Scientist: The target is the DUF7344 domain-containing protein from Halalkalicoccus paucihalophilus: MTERNPVSPITLSLETIFELLSERRRRYTLYALYETENDGIYLDEPASHVAQLEAPDDQSSTEPVEPYLQEQCLPTLADANVINYDPRTNAVHYWQNPSLEEWVEHAAFKENKLDW

The starting antibody Fv, with heavy (HC) and light (LC) chains each numbered sequentially, is: VH: DVQLQESGPSLVKPSQTLSLTCSVTGDPRTLKGVSWIRKFPGNRLEYMGYVGLLGSTSYNPSLKSRISITRDTSKNQYYLDLNSVTTEDTATYYCANSKLDYWGQGTLVTVSA VL: DIVLTQSPATLSVTPGNSVSLSCRASQSVDDFLHWYQQKSHESPRLLIKYAEERESGIPSRFRGRGRGTRFRLSINSVETEDFGMYFCQQTRGQNKTFGGGTKLEIK

Predicted starting complex, target first:
């Protein structure tokens, strides 16, 4: 359990937050992590949520979701210390960050994914 | 504080659709999704599925052809529909948050001719 | 599906003694294994998350251990309010199954 104990006390910079939110699939990955409430999941769960979030949109991308998250989204989120990602097992540990989540909620509201 | 409460019929006939409502009181933003769980006679628990606040769903594969979990955020309600029920679907049905640390009281649904 | 096998099915104990409940997974779930208590006429209550992490408000006499396929819940010095059903649950992926439960009853 030692890998799950570290707490990130540091607020991400605004520049980092906006960079993380700048790509659609990375936003959808953050939405999936946001709504699970659990600290740890396997990649197939956020991949399924991203696929569902994309389904109502008229989109031209045929790129498979799971490999894209594995190769692009999750490594970028890990580099920013938003998650720990183990590519050998595809385990993802999400570190809740209040600053980031405020912006995730705003982005979700603007994209009509959140209707409070 | 968040409270969850299940409601719906206590008796459903075989082949019909079982429909239950989970009503959420308190601040709905403290819930990021709702799960449905059932307990069969004999104390066996089964995770049925989940709907997230943002609309994503996850379903137990054994139920995937018959289950629908939906939400109406304007009413703070979450819904379970289970189609084509049989007597084997007799159980106490619970709604809970995604972490499964806040649970409703449970509602017994009997499927009987 | 990942099958969780709990043993024993029933465990009789005199208050003050310690017990250990077992949960075995049919394949590795890493540390994605959680423990719940359900007393008569109550909803389940989360005790331990991620194999070893006690939920807030859970007494320290409850201790979880394990990783992979073998997990245990220990209750040191069982108290009268501890009697009831205990379930393990795995959350590897979307397929989130429960064990069959262990009934802890007064001897």
């Amino acid at each position: 359990m030692t890998e799950r104990n570290p707490v990130s006390p540091i607020t991400l910079s605004l520049e980092t937050i906006f960079e993380l939110l700048s790509e659609r699939r990375r936003r959808y990955t953050l939405y999936a992590l946001y709504e699970t409430e659990n600290d740890g999941i396997y990649l197939d769960e956020p991949a399924s949520h991203v696929a569902q979030l994309e389904a109502p949109d008229d989109q031209s991308s045929t790129e498979p979701v799971e490999p894209y998250l594995q190769e692009q989204c999750l490594p970028t989120l890990a580099d920013a210390n938003v998650i720990n990602y183990d590519p050998r097992t595809n385990a993802v540990h999400y570190w809740q960050n209040p600053s980031l989540e405020e912006w995730v909620e705003h982005a979700a509201f603007k994209e009509n994914k959140l209707d409070w | 504080d968040v409270q969850l409460q299940e409601s719906g019929p206590s008796l459903v006939k075989p082949s019909q659709t079982l429909s239950l409502t989970c009503s959420v009181t308190g601040d709905p933003r403290t819930l990021k999704g709702v799960s449905w769980i059932r307990k069969f006679p004999g104390n066996r628990l089964e995770y049925m599925g989940y709907v997230g606040l943002l609309g994503s769903t996850s379903y137990n594969p054994s139920l995937k052809s018959r289950i629908s979990i939906t939400r109406d955020t304007s009413k703070n309600q979450y819904y379970l529909d289970l189609n084509s029920v049989t007597t084997e679907d007799t159980a106490t049905y619970y709604c809970a948050n995604s972490k499964l640390d806040y649970w409703g009281q449970g509602t017994l649904v009997t499927v009987s001719a | 599906d990942i099958v969780l096998t709990q043993s024993p099915a029933t465990l009789s104990v005199t208050p003050g003694n310690s017990v250990s409940l077992s949960c075995r997974a049919s394949q590795s779930v890493d540390d994605f294994l959680h423990w719940y208590q359900q007393k008569s006429h109550e909803s389940p209550r989360l005790l331990i998350k991620y194999a070893e992490e006690r939920e807030s408000g859970i007494p320290s006499r409850f201790r979880g251990r394990g990783r992979g396929t073998r997990f245990r819940l220990s209750i040191n010095s069982v108290e009268t309010e501890d009697f009831g059903m205990y379930f393990c649950q795995q959350t590897r992926g979307q397929n989130k199954t429960f064990g069959g439960g262990t009934k802890l009853e007064i001897k």

Colleague: All structures and binding effects here are computed predictions, not laboratory measurements.

Scientist: What happens when the starting design, our first reference, takes HC L53S, LC R92N and LC G93Q?

Colleague: Predicted affinity falls. HC L53, in CDR-H2, lies against target L114 and W116; serine gives up that hydrophobic contact and makes a backbone hydrogen bond to target E35. In CDR-L3, LC N92 loses the arginine's contact with target Y42, and Q93 only grazes the surface. The pose shifts too. Lost packing is a plausible cause, though no single edit can be blamed.

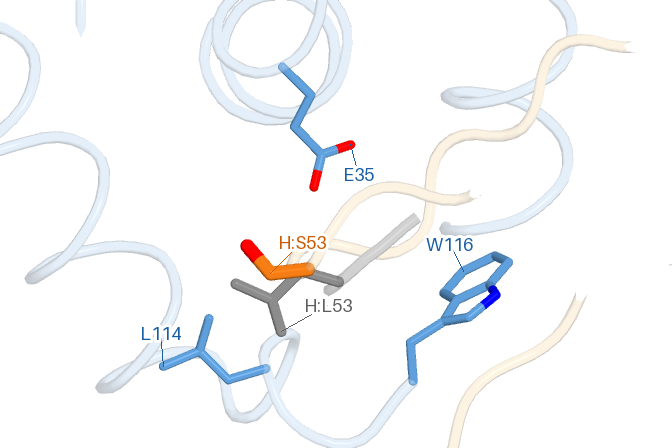
HC L53S beside target E35, L114 and W116, with the old side chain gray, the new one orange and target residues blue. Throughout, dashed lines are the polar contacts of just the one model drawn; the text goes by what most predictions agree on, which may be fewer bonds.

Scientist: And LC D31S by itself?

Colleague: It ranks far lower, and the antibody can no longer be placed on the target with confidence. The aspartate, in CDR-L1, only brushes target R4 and H93, so its contacts don't explain so large a drop.

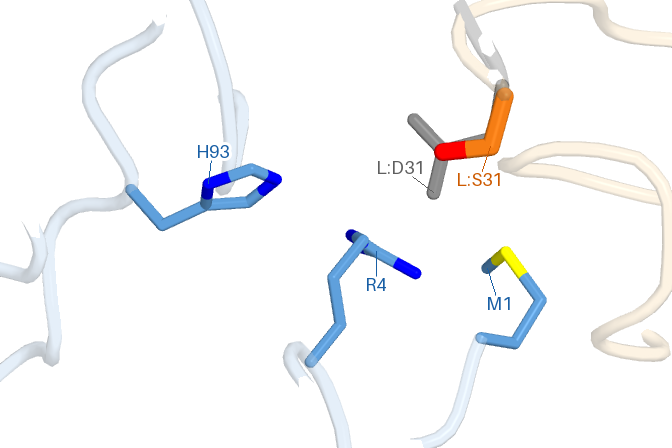
LC D31S, laid onto the reference's pose, near target M1, R4 and H93.

Scientist: What about LC E53Q, in CDR-L2?

Colleague: Predicted affinity holds about level, so the reference stays. The glutamate forms a salt bridge with target R4, while neutral glutamine just skims target R4 and D39. That salt bridge appears dispensable.

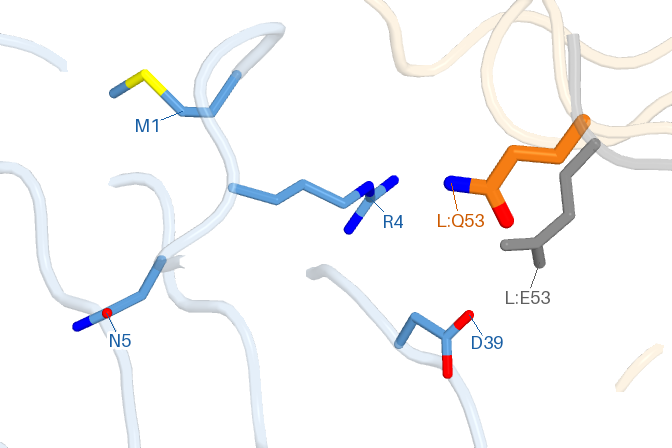
LC E53Q with target M1, R4, N5 and D39.

Scientist: Suppose LC E53Q comes together with HC K32E and HC L53E.

Colleague: That variant is a far poorer predicted binder, with no reliable placement. In the reference, HC K32 in CDR-H1 rests against target Y34, E35 and E37 and forms a salt bridge with target E101. Glutamate would bring negative charge into that acidic patch, and at HC 53 it would put a charge against hydrophobic target L114 and W116. Since LC E53Q is neutral alone, suspicion falls on the HC edits.

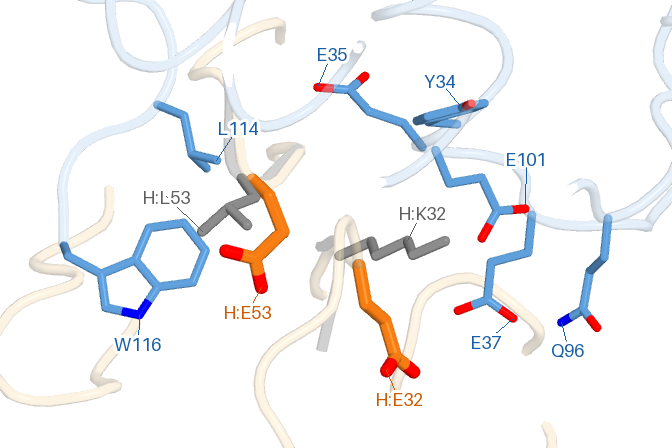
HC L53E and K32E with target Y34, E35, E37, E101, L114 and W116.

Scientist: How does HC S56N fare?

Colleague: It is expected to hurt. The serine, in CDR-H2, hydrogen-bonds to target E35 and touches target H49. Asparagine keeps both, adds a hydrogen bond to H49 and reaches target Q52. However, HC Y50 and L54 lose their hydrogen bonds to target E35, HC K32 loses its salt bridge, and HC D101 comes close to the like-charged target E37. Those disturbances may outweigh the local gains.

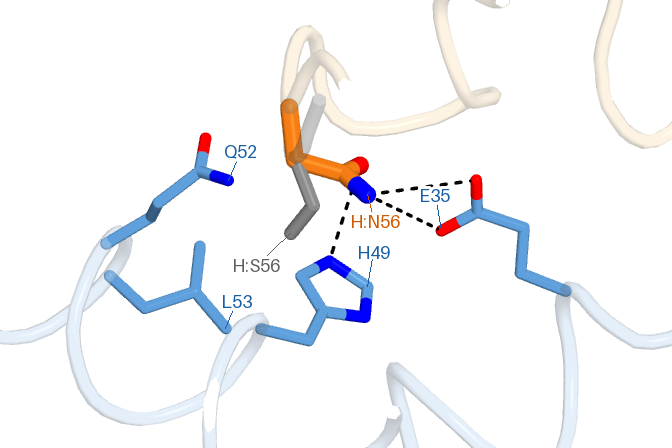
HC S56N with target E35, H49, Q52 and L53.

Scientist: What do HC K32I and HC L54Q do as a pair?

Colleague: Predicted affinity falls sharply, and the docking becomes uncertain. HC L54, in CDR-H2, normally nestles among target Y31, Y34, E35 and K113. Glutamine makes that position polar, while isoleucine removes HC K32's positive charge from beside the target's glutamates. Either could be responsible.

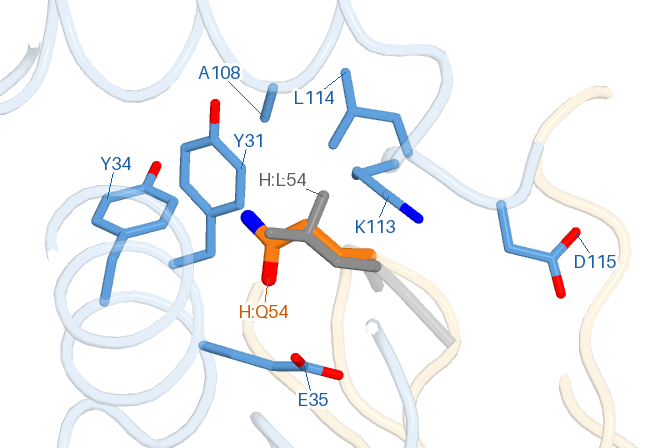
HC L54Q with target Y31, Y34, E35, A108, K113 and L114.

Scientist: And HC L53I?

Colleague: This one ranks higher and becomes the reference. Isoleucine touches target L114 and W116, just as leucine does. Elsewhere, LC D31 gains a salt bridge with target R4 and LC Q94 a hydrogen bond to target D44, while HC R71 loses its salt bridge with target D115. The branched side chain may seat the loop differently, but its own contacts don't account for the gain.

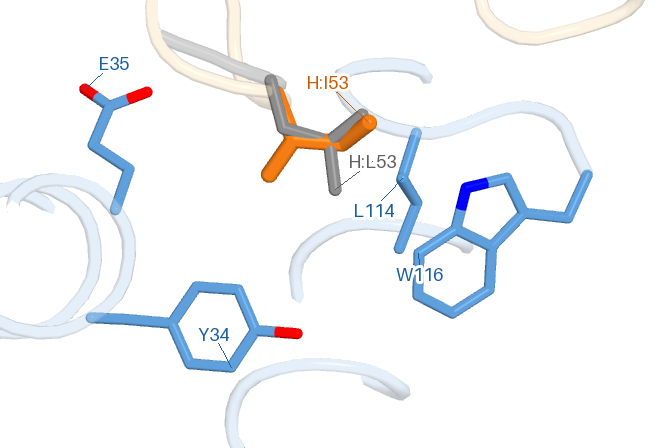
HC L53I with target Y34, E35, L114 and W116.

Scientist: With HC I53 in place, what does HC S56Y do?

Colleague: It ranks about the same and isn't kept. Tyrosine trades the serine's hydrogen bond to target E35 for one to target S48, and spreads along the helix bearing target S48, H49 and Q52. There seems to be room for a ring, without a net benefit.

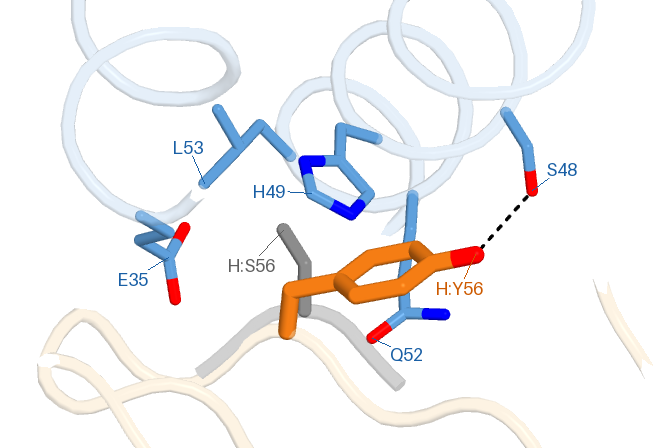
HC S56Y with target E35, S48, H49, Q52 and L53.

Scientist: What about LC D31G with LC E52L?

Colleague: The pair is predicted to bind more weakly. Glycine removes LC D31's salt bridge with target R4, while LC 52 makes no lasting contact as either glutamate or leucine. LC Q94's hydrogen bond to target D44 also goes. Given the D31S result, the aspartate is the likelier loss, though this variant doesn't isolate it.

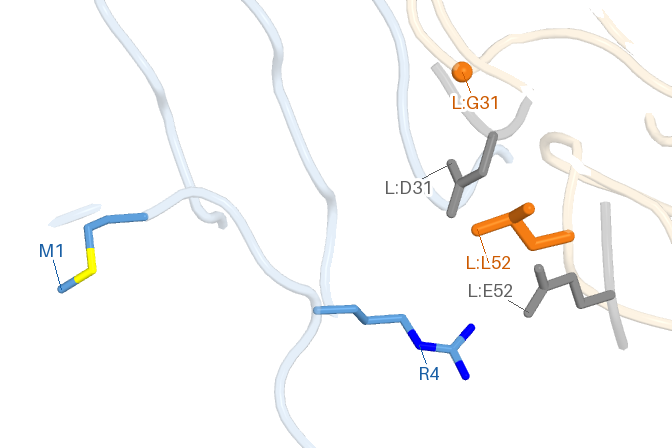
LC D31G and E52L near target M1 and R4.

Scientist: How about HC G33R together with HC L54F?

Colleague: Predicted affinity rises, and both edits enter the reference. Glycine at HC 33, in CDR-H1, offers the target nothing; arginine lies along target E35 and forms a salt bridge with target E45. Phenylalanine keeps this reference's leucine contacts with target Y31, E35, A108, K113 and L114, and adds target Y34. HC Y50 switches its hydrogen bonding from target E35 to E45 and H49, while HC I53 leaves target W116. Positive charge among acids and a ring among tyrosines both make chemical sense, but their contributions can't be separated.

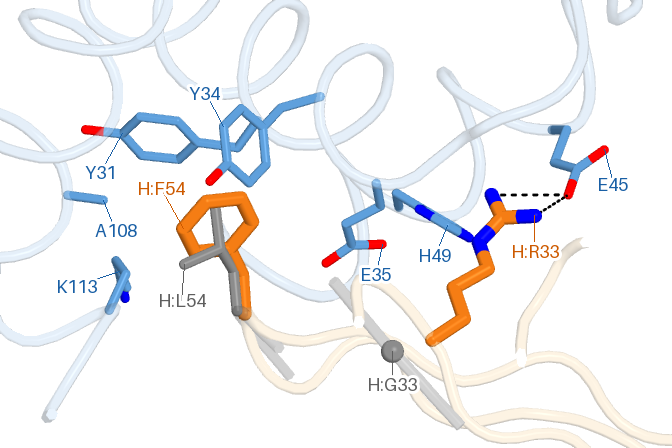
HC L54F and G33R with target Y31, Y34, E35, E45, H49, A108 and K113.

Scientist: What does HC L31K do in that same CDR-H1 loop?

Colleague: Predicted affinity is essentially unchanged, so leucine stays. It has no persistent target contact, and lysine merely grazes target Y34, while HC R29 loses touch with target W116. The added charge finds no acidic partner, which may be why it brings nothing.

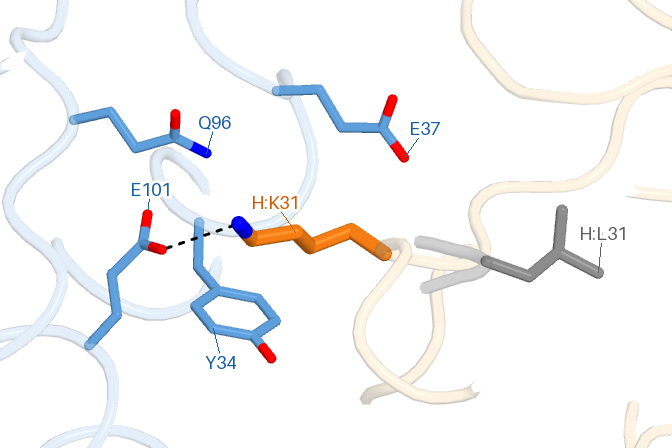
HC L31K near target Y34, E37, Q96 and E101.

Scientist: And the combination of HC F54S, HC G55Y and LC F32H?

Colleague: It is a comparable predicted binder, and the reference stands. Serine gives up the phenylalanine's broad packing but hydrogen-bonds to target E35. Tyrosine at HC 55 touches and hydrogen-bonds to target D115, which glycine doesn't reach. In CDR-L1, histidine loses the ring contact with target Y42 but bonds to the backbone of target D39 and G40. These polar gains may offset the lost packing, so a ring at HC 54 isn't indispensable.

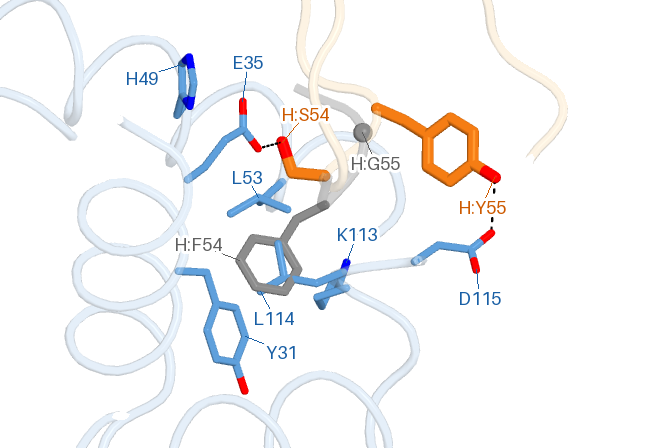
HC F54S and G55Y with target Y31, E35, K113, L114 and D115.

Scientist: What comes of HC Y50D with LC T91R?

Colleague: The variant ranks roughly level and isn't carried forward. Aspartate drops HC Y50's hydrogen bonds to target E45 and H49, and HC R33 loses its salt bridge with target E45. LC 91 stays clear of the target before and after. HC S58 picks up a hydrogen bond to target H49 and HC S56 touches target Q52, which may compensate.

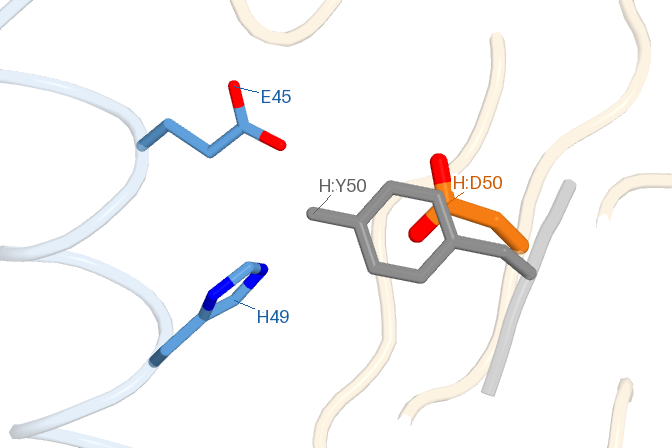
HC Y50D with target E45 and H49.

Scientist: What about HC S56P, LC F32M and LC Y50R?

Colleague: Together they are predicted to bind more tightly, and all three join the reference. Serine at HC 56 touches only target H49 by now, whereas proline fits against target H49, Q52 and L53 and may stiffen the loop. LC M32 keeps contact with target Y42 but not G40, and LC R50, in CDR-L2, loses the tyrosine's contact with target R4. In the framework, HC R71 and S74 gain hydrogen bonds to the backbone of target K113 and D115, respectively. Proline is a tempting explanation, but no variant tests it alone.

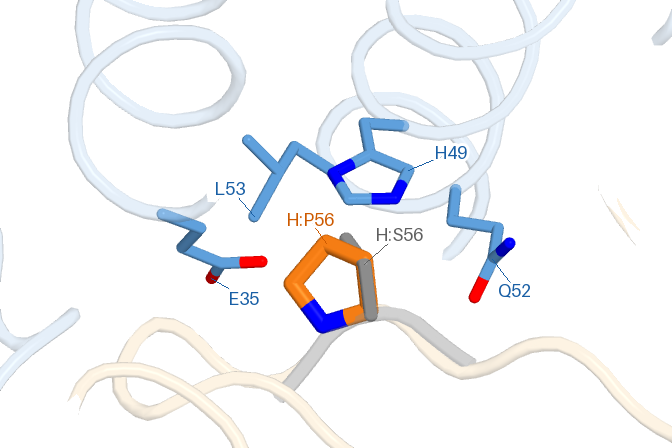
HC S56P with target E35, H49, Q52 and L53.

Scientist: How do HC I53F, LC R92K and LC Q94L compare with that?

Colleague: They leave predicted affinity about where it is and aren't kept. HC I53 now sits against target Y34 and L114; phenylalanine does too and adds packing with target E35, while HC F54 loses its hold on that glutamate. LC K92 touches target Y42 as arginine does. LC L94 stays against target D44 and E45 but lacks glutamine's hydrogen bonds to target D44 and S48, which appear expendable in this combination.

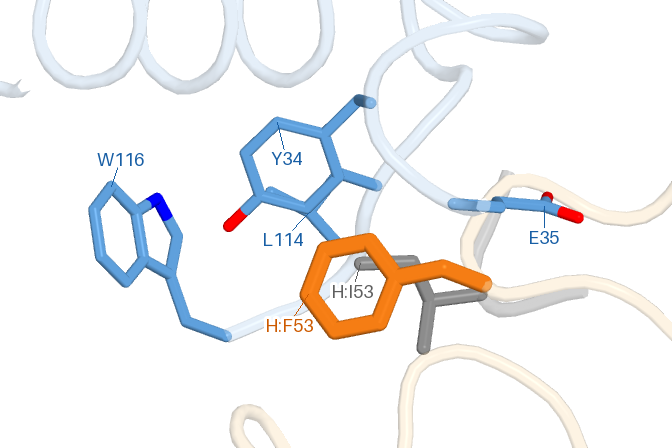
HC I53F with target Y34, E35, L114 and W116.

Scientist: And HC F54G with LC D31Q?

Colleague: The pair is expected to hurt. Glycine vacates the pocket lined by target Y31, Y34, A108 and L114, making just a backbone hydrogen bond to target K113. HC R71, T73 and S74 also lose their bonds to the target's backbone. LC 31 has no stable contact here as either residue. The emptied pocket, without the compensation seen alongside F54S, is a plausible cause, but the earlier LC D31 results mean D31Q may contribute.

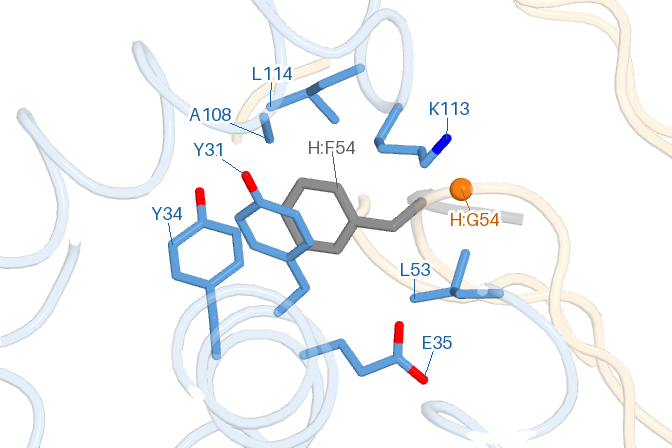
HC F54G with target Y31, Y34, E35, A108, K113 and L114.

Scientist: Which design comes out best overall?

Colleague: The one carrying HC G33R, L53I, L54F and S56P with LC F32M and Y50R. It ranks far higher than the start, and its interface is predicted with confidence: VH: DVQLQESGPSLVKPSQTLSLTCSVTGDPRTLKRVSWIRKFPGNRLEYMGYVGIFGPTSYNPSLKSRISITRDTSKNQYYLDLNSVTTEDTATYYCANSKLDYWGQGTLVTVSA VL: DIVLTQSPATLSVTPGNSVSLSCRASQSVDDMLHWYQQKSHESPRLLIKRAEERESGIPSRFRGRGRGTRFRLSINSVETEDFGMYFCQQTRGQNKTFGGGTKLEIK

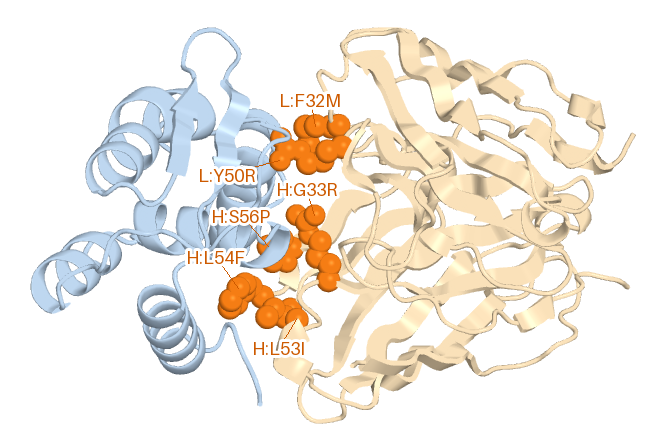
The final complex, with the target pale blue, the binder pale orange and side chains that differ from the start as orange spheres.

Scientist: So what does this target want from a binder?

Colleague: The predictions favor a CDR-H2 with a hydrophobic side chain at HC 53, isoleucine ahead of leucine, and a ring at HC 54 among target Y31, Y34, A108 and L114. Proline at HC 56, against target H49, Q52 and L53, belongs to the best combination. So do HC K32 and R33, which bring positive charge to acidic target E35, E37 and E45. Around this core, framework HC R71, T73 and S74 hydrogen-bond to the target's C-terminal backbone, LC D30, M32 and R92 meet target Y42, and LC K96 pairs with target E45.

They disfavor asparagine at HC 56 and, on the evidence of combined edits, polar or acidic residues at HC 53, loss of the lysine at HC 32, and shrinking HC 54 without replacing its contacts. LC D31 is best left alone, since every variant that changes it ranks lower, even though its contacts don't fully explain why.